The target was the Altered inheritance of mitochondria protein 19-like protein from Smittium culicis.

Target sequence: MTDSNSDTAKTNNLARNDVVAAPQTATSSSSNSKWDTVLKRLDSASTSPYPSIFLSAIHIASIPFSLGGKYPGFPSFLQCAGFAFVFAGGSMALKDDQKLNGTGIITAWSMTWLFFNARKSLKSRRFGPTLLFASVSSIGTLYSQKYIRMQME

Starting minibinder: HLSPEEQERKERIFLALRAFENGFLKILADGLIAELREAGAPQADDERVKSFAAFIHNFFASPKPP

The predicted pose of the binder on its target:
């Protein structure tokens, strides 16, 4: 019982306080508690509509630059408007607790954006299009990991 | 919970969104193909664009509507 108290009191009490030292992990289901905090944060962000709203907003903000003709790296006006609409649609699906549909919509349109615009954005060597690319790629990856995890069930 | 009228309205909005998404994807693919032809790219690049568009269209079909 002292060893159990050293493991349970220290490790279970310390496992509540110290995630790394968890013999309880070794004695219970072997696969999951080490990553619980990371997965919870990832889950919260990937089911939130706010990153998709940000993607929509940054595309709306890009519209004046796409119309000016001076900024060759930006997507065309039609692309900026269209992507702003579809990312907003994805955020609406997430607000309605349609996690599969929402993450799927955002994932598919992020992949589409990257397919059609990534080369142009990176070749431009300008801050605006590069920021757009970085935002789409990072947020798209966030939602795609959640979508893939739901599909693997 | 939703009333039958609200559920029908959401279904119509969803169908309209899907129709817009398909049209937008087609416009993007056609635009890139036109750019590739202007640049003198081989016809194989057109097929890659079409294959990607078909993949994305199938990806949209994976989530079932509510």
């Amino acid at each position: 019982m002292t060893d159990s108290n050293s493991d349970t009191a220290k490790t279970n009490n310390l496992a509540r306080n110290d995630v790394v030292a968890a013999p309880q992990t070794a004695t219970s289901s072997s696969s999951n508690s080490k990553w619980d905090t990371v997965l919870k944060r990832l889950d919260s962000a990937s089911t939130s509509p706010y990153p998709s709203i940000f993607l929509s907003a940054i595309h709306i903000a890009s519209i004046p630059f796409s119309l000016g003709g001076k900024y060759p790296g930006f997507p065309s006006f039609l692309q900026c408007a269209g992507f702003a609409f579809v990312f907003a649609g994805g955020s609406m699906a997430l607000k309605d607790d349609q996690k599969l549909n929402g993450t799927g919509i955002i994932t598919a349109w992020s992949m589409t954006w990257l397919f059609f615009n990534a080369r142009k954005s990176l070749k431009s060597r300008r801050f605006g299009p590069t920021l757009l690319f970085a935002s789409v790629s990072s947020i798209g990856t966030l939602y795609s990991q959640k979508y893939i995890r739901m599909q693997m069930e | 919970h939703l009333s039958p009228e609200e559920q029908e309205r959401k279904e119509r909005i969803f169908l309209a969104l899907r129709a817009f998404e398909n049209g937008f994807l087609k416009i993007l693919a056609d635009g890139l193909i036109a750019e590739l032809r202007e640049a003198g790219a081989p016809q194989a690049d057109d097929e890659r664009v079409k294959s990607f568009a078909a993949f994305i269209h199938n990806f949209f079909a994976s989530p079932k509507p509510p």

All structures and outcomes here came from computational prediction, not from measurement.

Trial 1 made F20I+L25P+L28R in helix 1 of the starting binder, the initial reference, which had no reliable placement on the target. The predicted effect on binding was detrimental. The variant's placement was also uncertain, so contacts offered no explanation, although proline may have disrupted the helix.

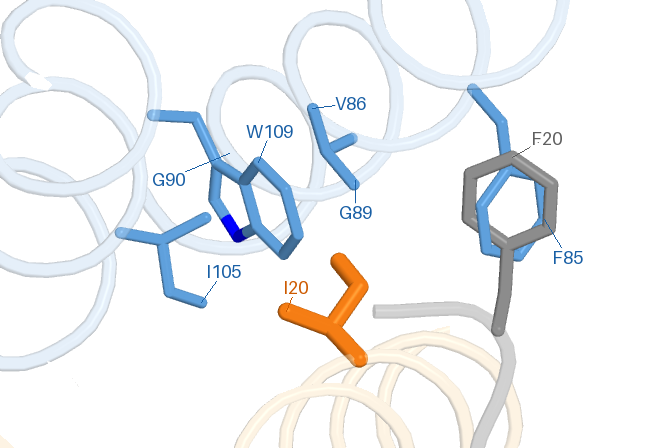
Binder edit F20I, with the old binder overlaid on the new pose, near target F85, V86, G89, G90, I105 and W109 (old side chain gray, new orange, target residues blue). Each close-up shows one of several predicted models, with close polar atoms joined by dashes; the text follows the consensus of the predictions, so the two can differ.

Trial 2 made F59L in helix 2, where the original contacts were likewise unknown. The modelled hold on the target was essentially unchanged. With neither design reliably placed, this said little about the ring's value.

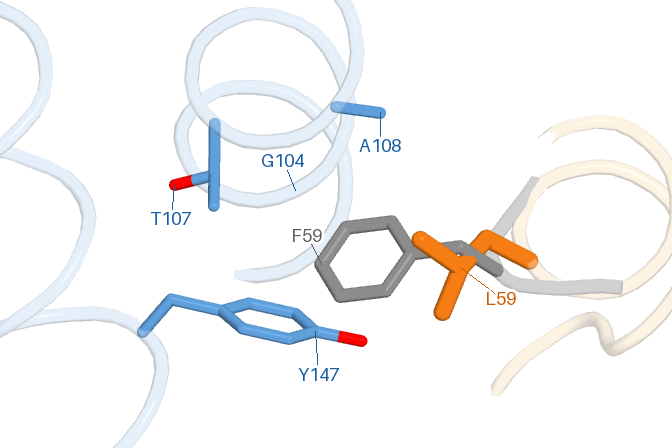
Binder edit F59L with target G104, T107, A108 and Y147.

Trial 3 made L17E, replacing a helix 1 leucine with no assignable partners. Predicted binding was weaker than for the reference. The pose remained unresolved, but a charge may have been unwelcome at this hydrophobic position.

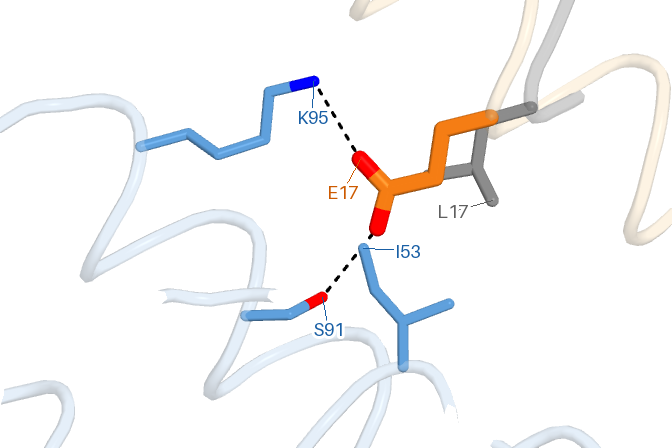
Binder edit L17E, with the old binder overlaid on the new pose, near target I53, S91 and K95.

Trial 4 made S62N at the end of helix 2, again without known contacts. The model suggested that this exchange of small polar residues did not affect recognition of the target. No dependable pose emerged.

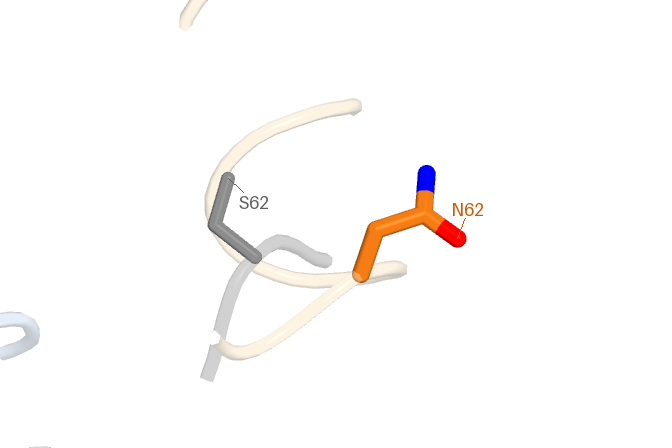
Binder edit S62N, with the old binder overlaid on the new pose and no target residue close enough to draw.

Trial 5 made P63F in the loop after helix 2, where the proline's partners were undefined. Once it was introduced, the predicted interaction strengthened greatly, and the variant became the reference. The binder now had a defined pose, with F63 against target G104, I105 and Y147. The ring probably covered the surface left open by the glycine, and removing proline may also have freed the loop.

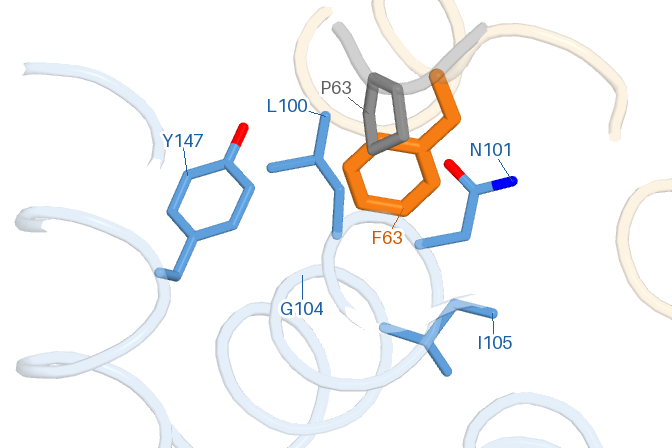
Binder edit P63F with target L100, N101, G104, I105 and Y147.

Trial 6 made L17I+F59D+P66D. Binder L17 had touched target F85 and G89, F59 had met target G104, A108 and Y147, and P66 had rested on target Q98. The computed effect on binding was strongly detrimental. The defined pose was lost. Placing aspartate in the largely nonpolar site of F59 was a plausible cause, though it was not tested alone.

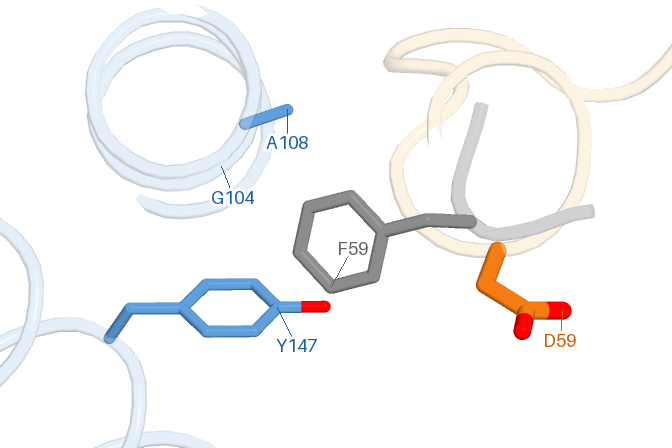
Binder edit F59D with target G104, A108 and Y147.

Trial 7 made R9H+F20Y+I27L in helix 1. R9 had no persistent contact, F20 lay against target F85 and V86, and I27 grazed target L78. The predicted hold stayed about the same, and the edits were not retained. Y20 kept both partners and L27 met target L78 more fully, suggesting that these sites tolerated conservative changes.

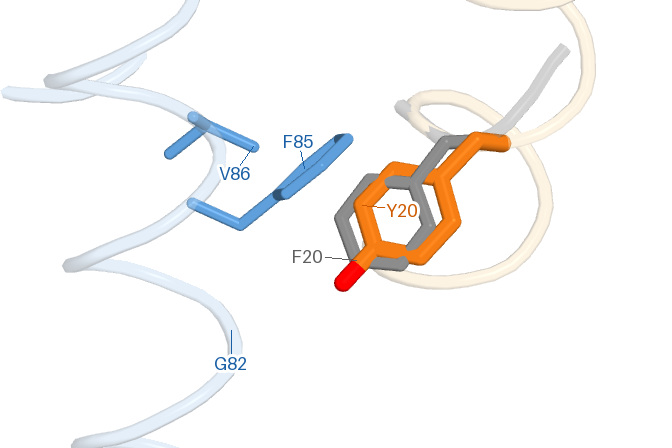
Binder edit F20Y with target G82, F85 and V86.

Trial 8 made L17F, at the leucine touching target F85 and G89. With it in place, predicted binding was far stronger, and this design became the reference. F17 kept those partners and added target V86 and I105. The larger ring probably filled the space over the glycine and bridged to the nearby hydrophobic side chains.

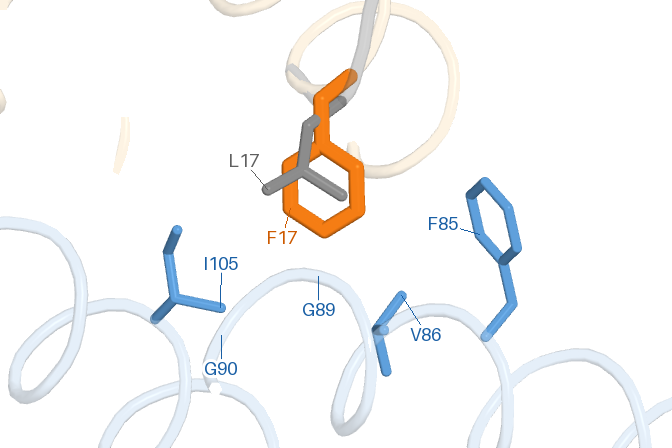
Binder edit L17F with target F85, V86, G89, G90 and I105.

Trial 9 made L32R in helix 1, where leucine rested on target F116. The model indicated no appreciable effect on recognition, and the reference stood. R32 still lay against that residue and also hydrogen-bonded to its backbone. Arginine's aliphatic stem may have substituted for leucine, with the new bond merely replacing one to water.

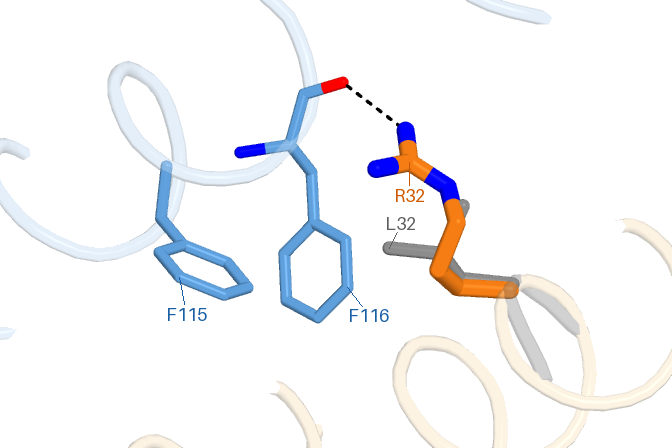
Binder edit L32R with target F115 and F116.

Trial 10 made E21Q+V49A+F60L. Binder E21 had touched and hydrogen-bonded to target W109, while in helix 2, V49 had contacted target F115 and F116, and F60 target A108 and W109. The predicted interaction persisted largely unaltered, and the edits were dropped. Q21 and L60 preserved their predecessors' contacts, whereas A49 only brushed target F115. New contacts from binder L25, I56 and F59 to target W109, A108 and T107, respectively, may have compensated.

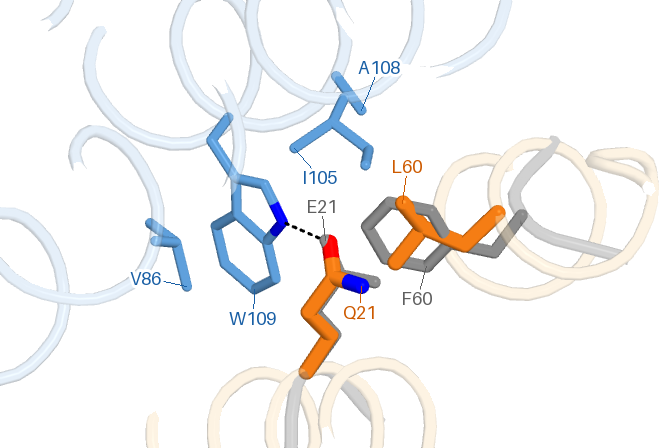
Binder edits E21Q and F60L with target V86, I105, A108 and W109.

Trial 11 made F17H+F20K+R48Q. Both phenylalanines had covered target F85 and V86, F17 also reached target G89 and I105, and R48 in helix 2 skimmed target F115. The predicted effect was highly unfavorable. The variant could not be placed reliably, plausibly because two polar side chains now faced a hydrophobic patch, although no edit was isolated.

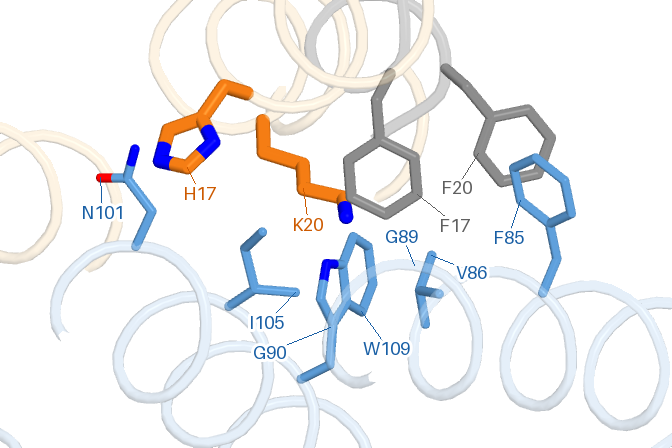
Binder edits F17H and F20K, overlaid on the earlier design's pose, with target F85, V86, G89, G90, N101, I105 and W109.

Trial 12 made R18Q+R48E+F55I. R18 in helix 1 had no lasting contact, R48 lightly met target F115, and F55 in helix 2 lay on target M111. The modelled hold loosened sharply. None of the new residues made steady contact, and binder F52 also lost target M111. Uncovering that methionine was a likely cost, though the charge changes could have contributed.

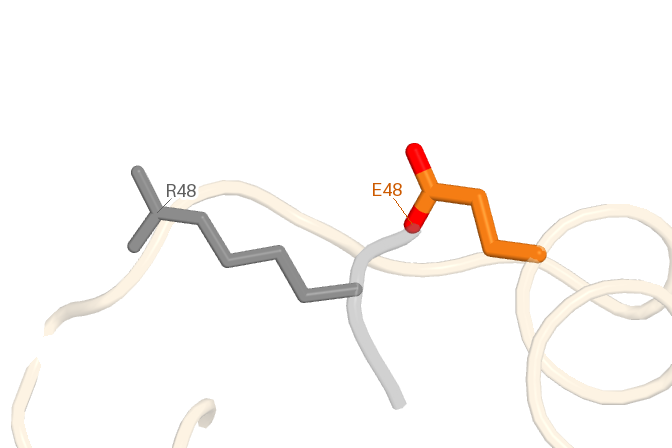
Binder edit R48E, with the old binder overlaid on the new pose and no target residue close enough to draw.

Trial 13 made H1E at the binder's N-terminus, which had no stable target contact. Predicted binding was about the same as for the reference, which was kept. E1 also found no partner, as might be expected away from the interface.

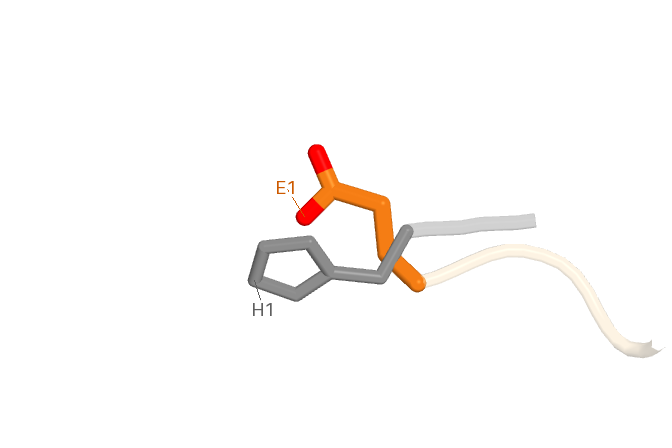
Binder edit H1E, with no target residue close enough to draw.

Trial 14 made L28Q+D46V+F60I. L28 had touched target Q79, F83 and F116, D46 in helix 2 had no regular partner, and F60 had met target A108 and W109. The model suggested enhanced recognition, and all three edits entered the reference. Q28 kept the leucine's partners and hydrogen-bonded to target Q79, while I60 retained only target W109. Binder F24 and I27 gained packing against target L78, and I56 against target M111, whereas binder F52 lost target F116 and F59 lost target G104. Glutamine plausibly suited a site mixing polar and aromatic groups, but the gain could not be assigned to one edit.

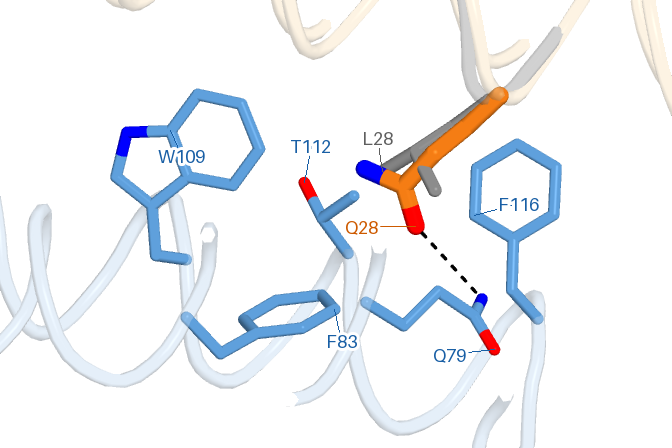
Binder edit L28Q with target Q79, F83, W109, T112 and F116.

Trial 15 made F63M, where the ring now contacted target G104 and I105. The computed interaction remained much as before, and F63 was kept. M63 held both partners, and binder F59 regained target G104. A sizable hydrophobic side chain apparently sufficed, even without a ring.

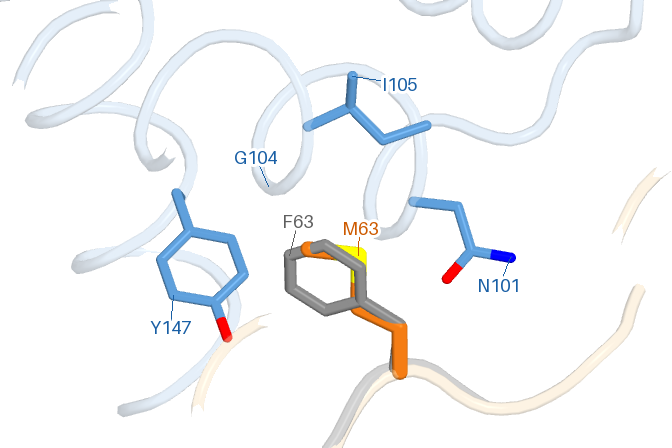
Binder edit F63M with target N101, G104, I105 and Y147.

Trial 16 made F20L, at the ring lying on target F85 and V86. The predicted effect on binding was neutral, leaving the reference in place. L20 touched only target F85, so the second contact seemed dispensable, perhaps because binder F17 also covered target V86.

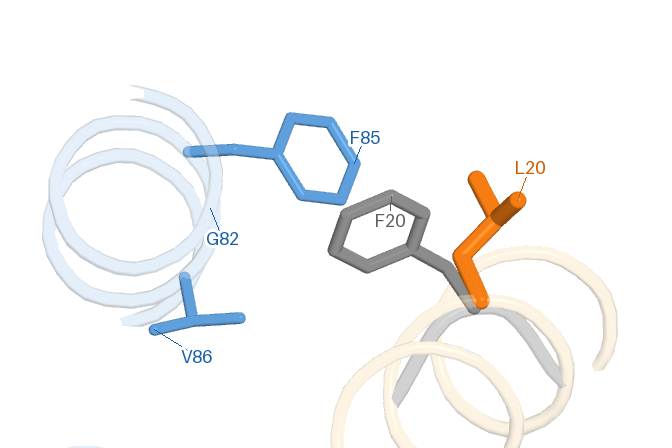
Binder edit F20L with target G82, F85 and V86.

Trial 17 made E21W, replacing the helix 1 glutamate that lay against and hydrogen-bonded to target W109. The predicted hold loosened greatly. W21 contacted target V86, I105 and W109 but lacked the hydrogen bond. Binder F17 exchanged target V86 and I105 for M92, and binder I27 lost target L78. The bulky indole probably displaced F17 while removing a useful polar pairing.

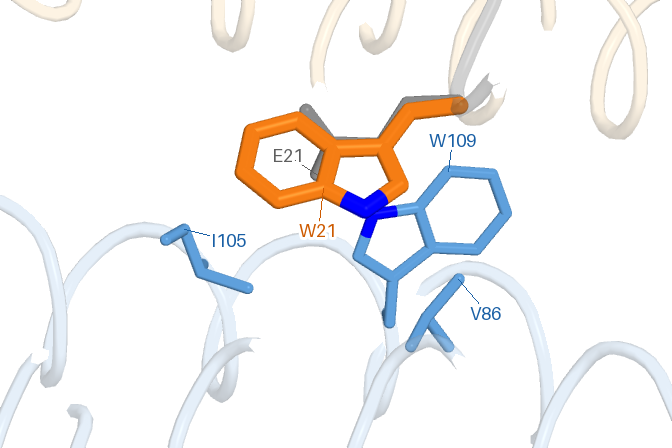
Binder edit E21W with target V86, I105 and W109.

Trial 18 made F14Q+L32I+K64R. F14 in helix 1 had grazed target N101, L32 had rested on target F116, and loop residue K64 had made a backbone hydrogen bond to target N101. Predicted binding was far weaker than for the reference. Q14 had no steady partner, while I32 and R64 preserved the earlier contacts. Binder F17 lost target I105, P66 moved from target Q98 to A93, and binder I60 gained target A108. These modest shifts did not clearly explain so large a loss.

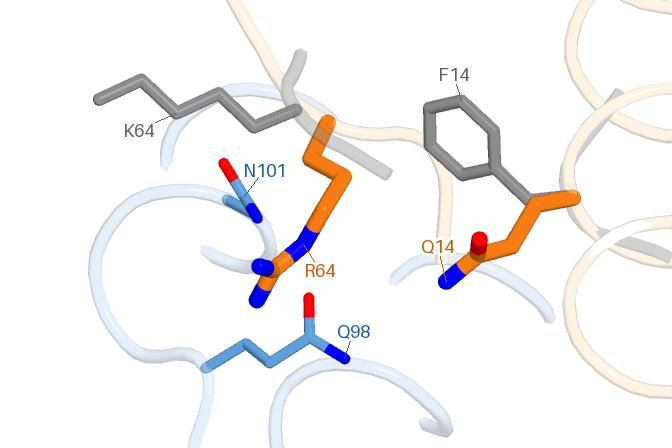
Binder edits K64R and F14Q, with the old binder overlaid on the new pose, near target Q98 and N101.

Trial 19 made F20V+F63H+K64Y. F20 had contacted target F85 and V86, F63 had met target G104 and I105, and K64 had its backbone hydrogen bond to target N101. Once these edits were introduced, the modelled interaction weakened markedly. V20 kept only target F85. H63 touched target N101, I105 and Y147, hydrogen-bonding to the tyrosine, and Y64 traded the backbone bond for packing against target I105. Binder F17 again left target V86 and I105 for M92, binder E21 and F24 gained target V86, and F55 lost target M111. Disturbed hydrophobic packing may have outweighed the new bond, with each edit's share unknown.

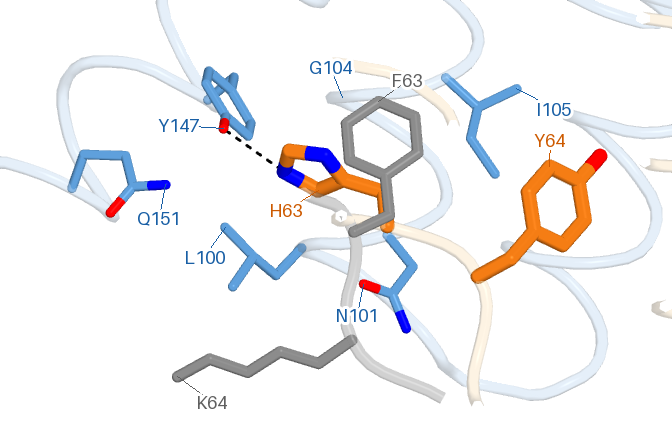
Binder edits F63H and K64Y with target L100, N101, G104, I105, Y147 and Q151.

The best design was that of trial 14, carrying L17F+L28Q+D46V+F60I+P63F. It had a confidently modelled interface and was predicted to bind far better than the start.

Final sequence: HLSPEEQERKERIFLAFRAFENGFLKIQADGLIAELREAGAPQADVERVKSFAAFIHNFIASFKPP

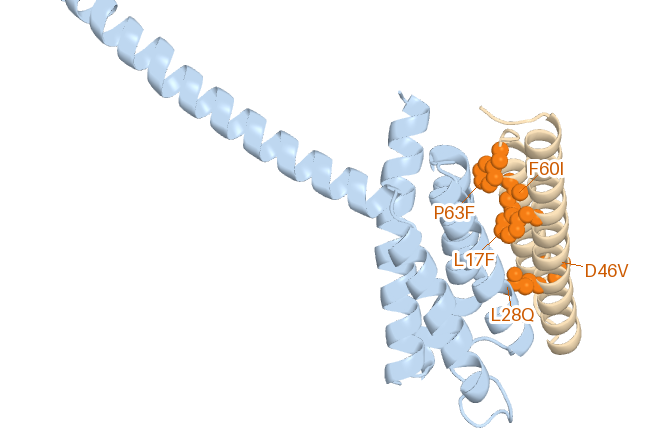
The final complex, with the target pale blue, the binder pale orange and side chains differing from the start as orange spheres.

Overall, the predictions favored large hydrophobic side chains over the target's glycine-bearing helical surfaces. The clearest cases were phenylalanine at binder position 17, spanning target F85, V86, G89 and I105, and phenylalanine or methionine at position 63, over target G104 and I105. Binder F24 covered target L78, Q79, G82, F83 and W109, while binder F52, F55 and F59 lined the target helix from T107 to F115. Other binder positions were more permissive: 20 accepted phenylalanine, tyrosine or leucine, 32 accepted leucine or arginine, and 60 accepted leucine or isoleucine within combined edits.

The favored polar residues had specific partners: glutamate or glutamine at binder position 21 for target W109 and, less certainly, glutamine at 28 for target Q79. The final model also contained a salt bridge from binder K10 to target D96 and the backbone hydrogen bond from binder K64 to target N101. The predictions disfavored tryptophan at 21 and glutamate at 17, along with combinations that put proline in helix 1, removed the ring at 55, or placed polar residues at 17, 59 or 63. Added contacts were not expected to help when they came at the expense of the packing around binder F17.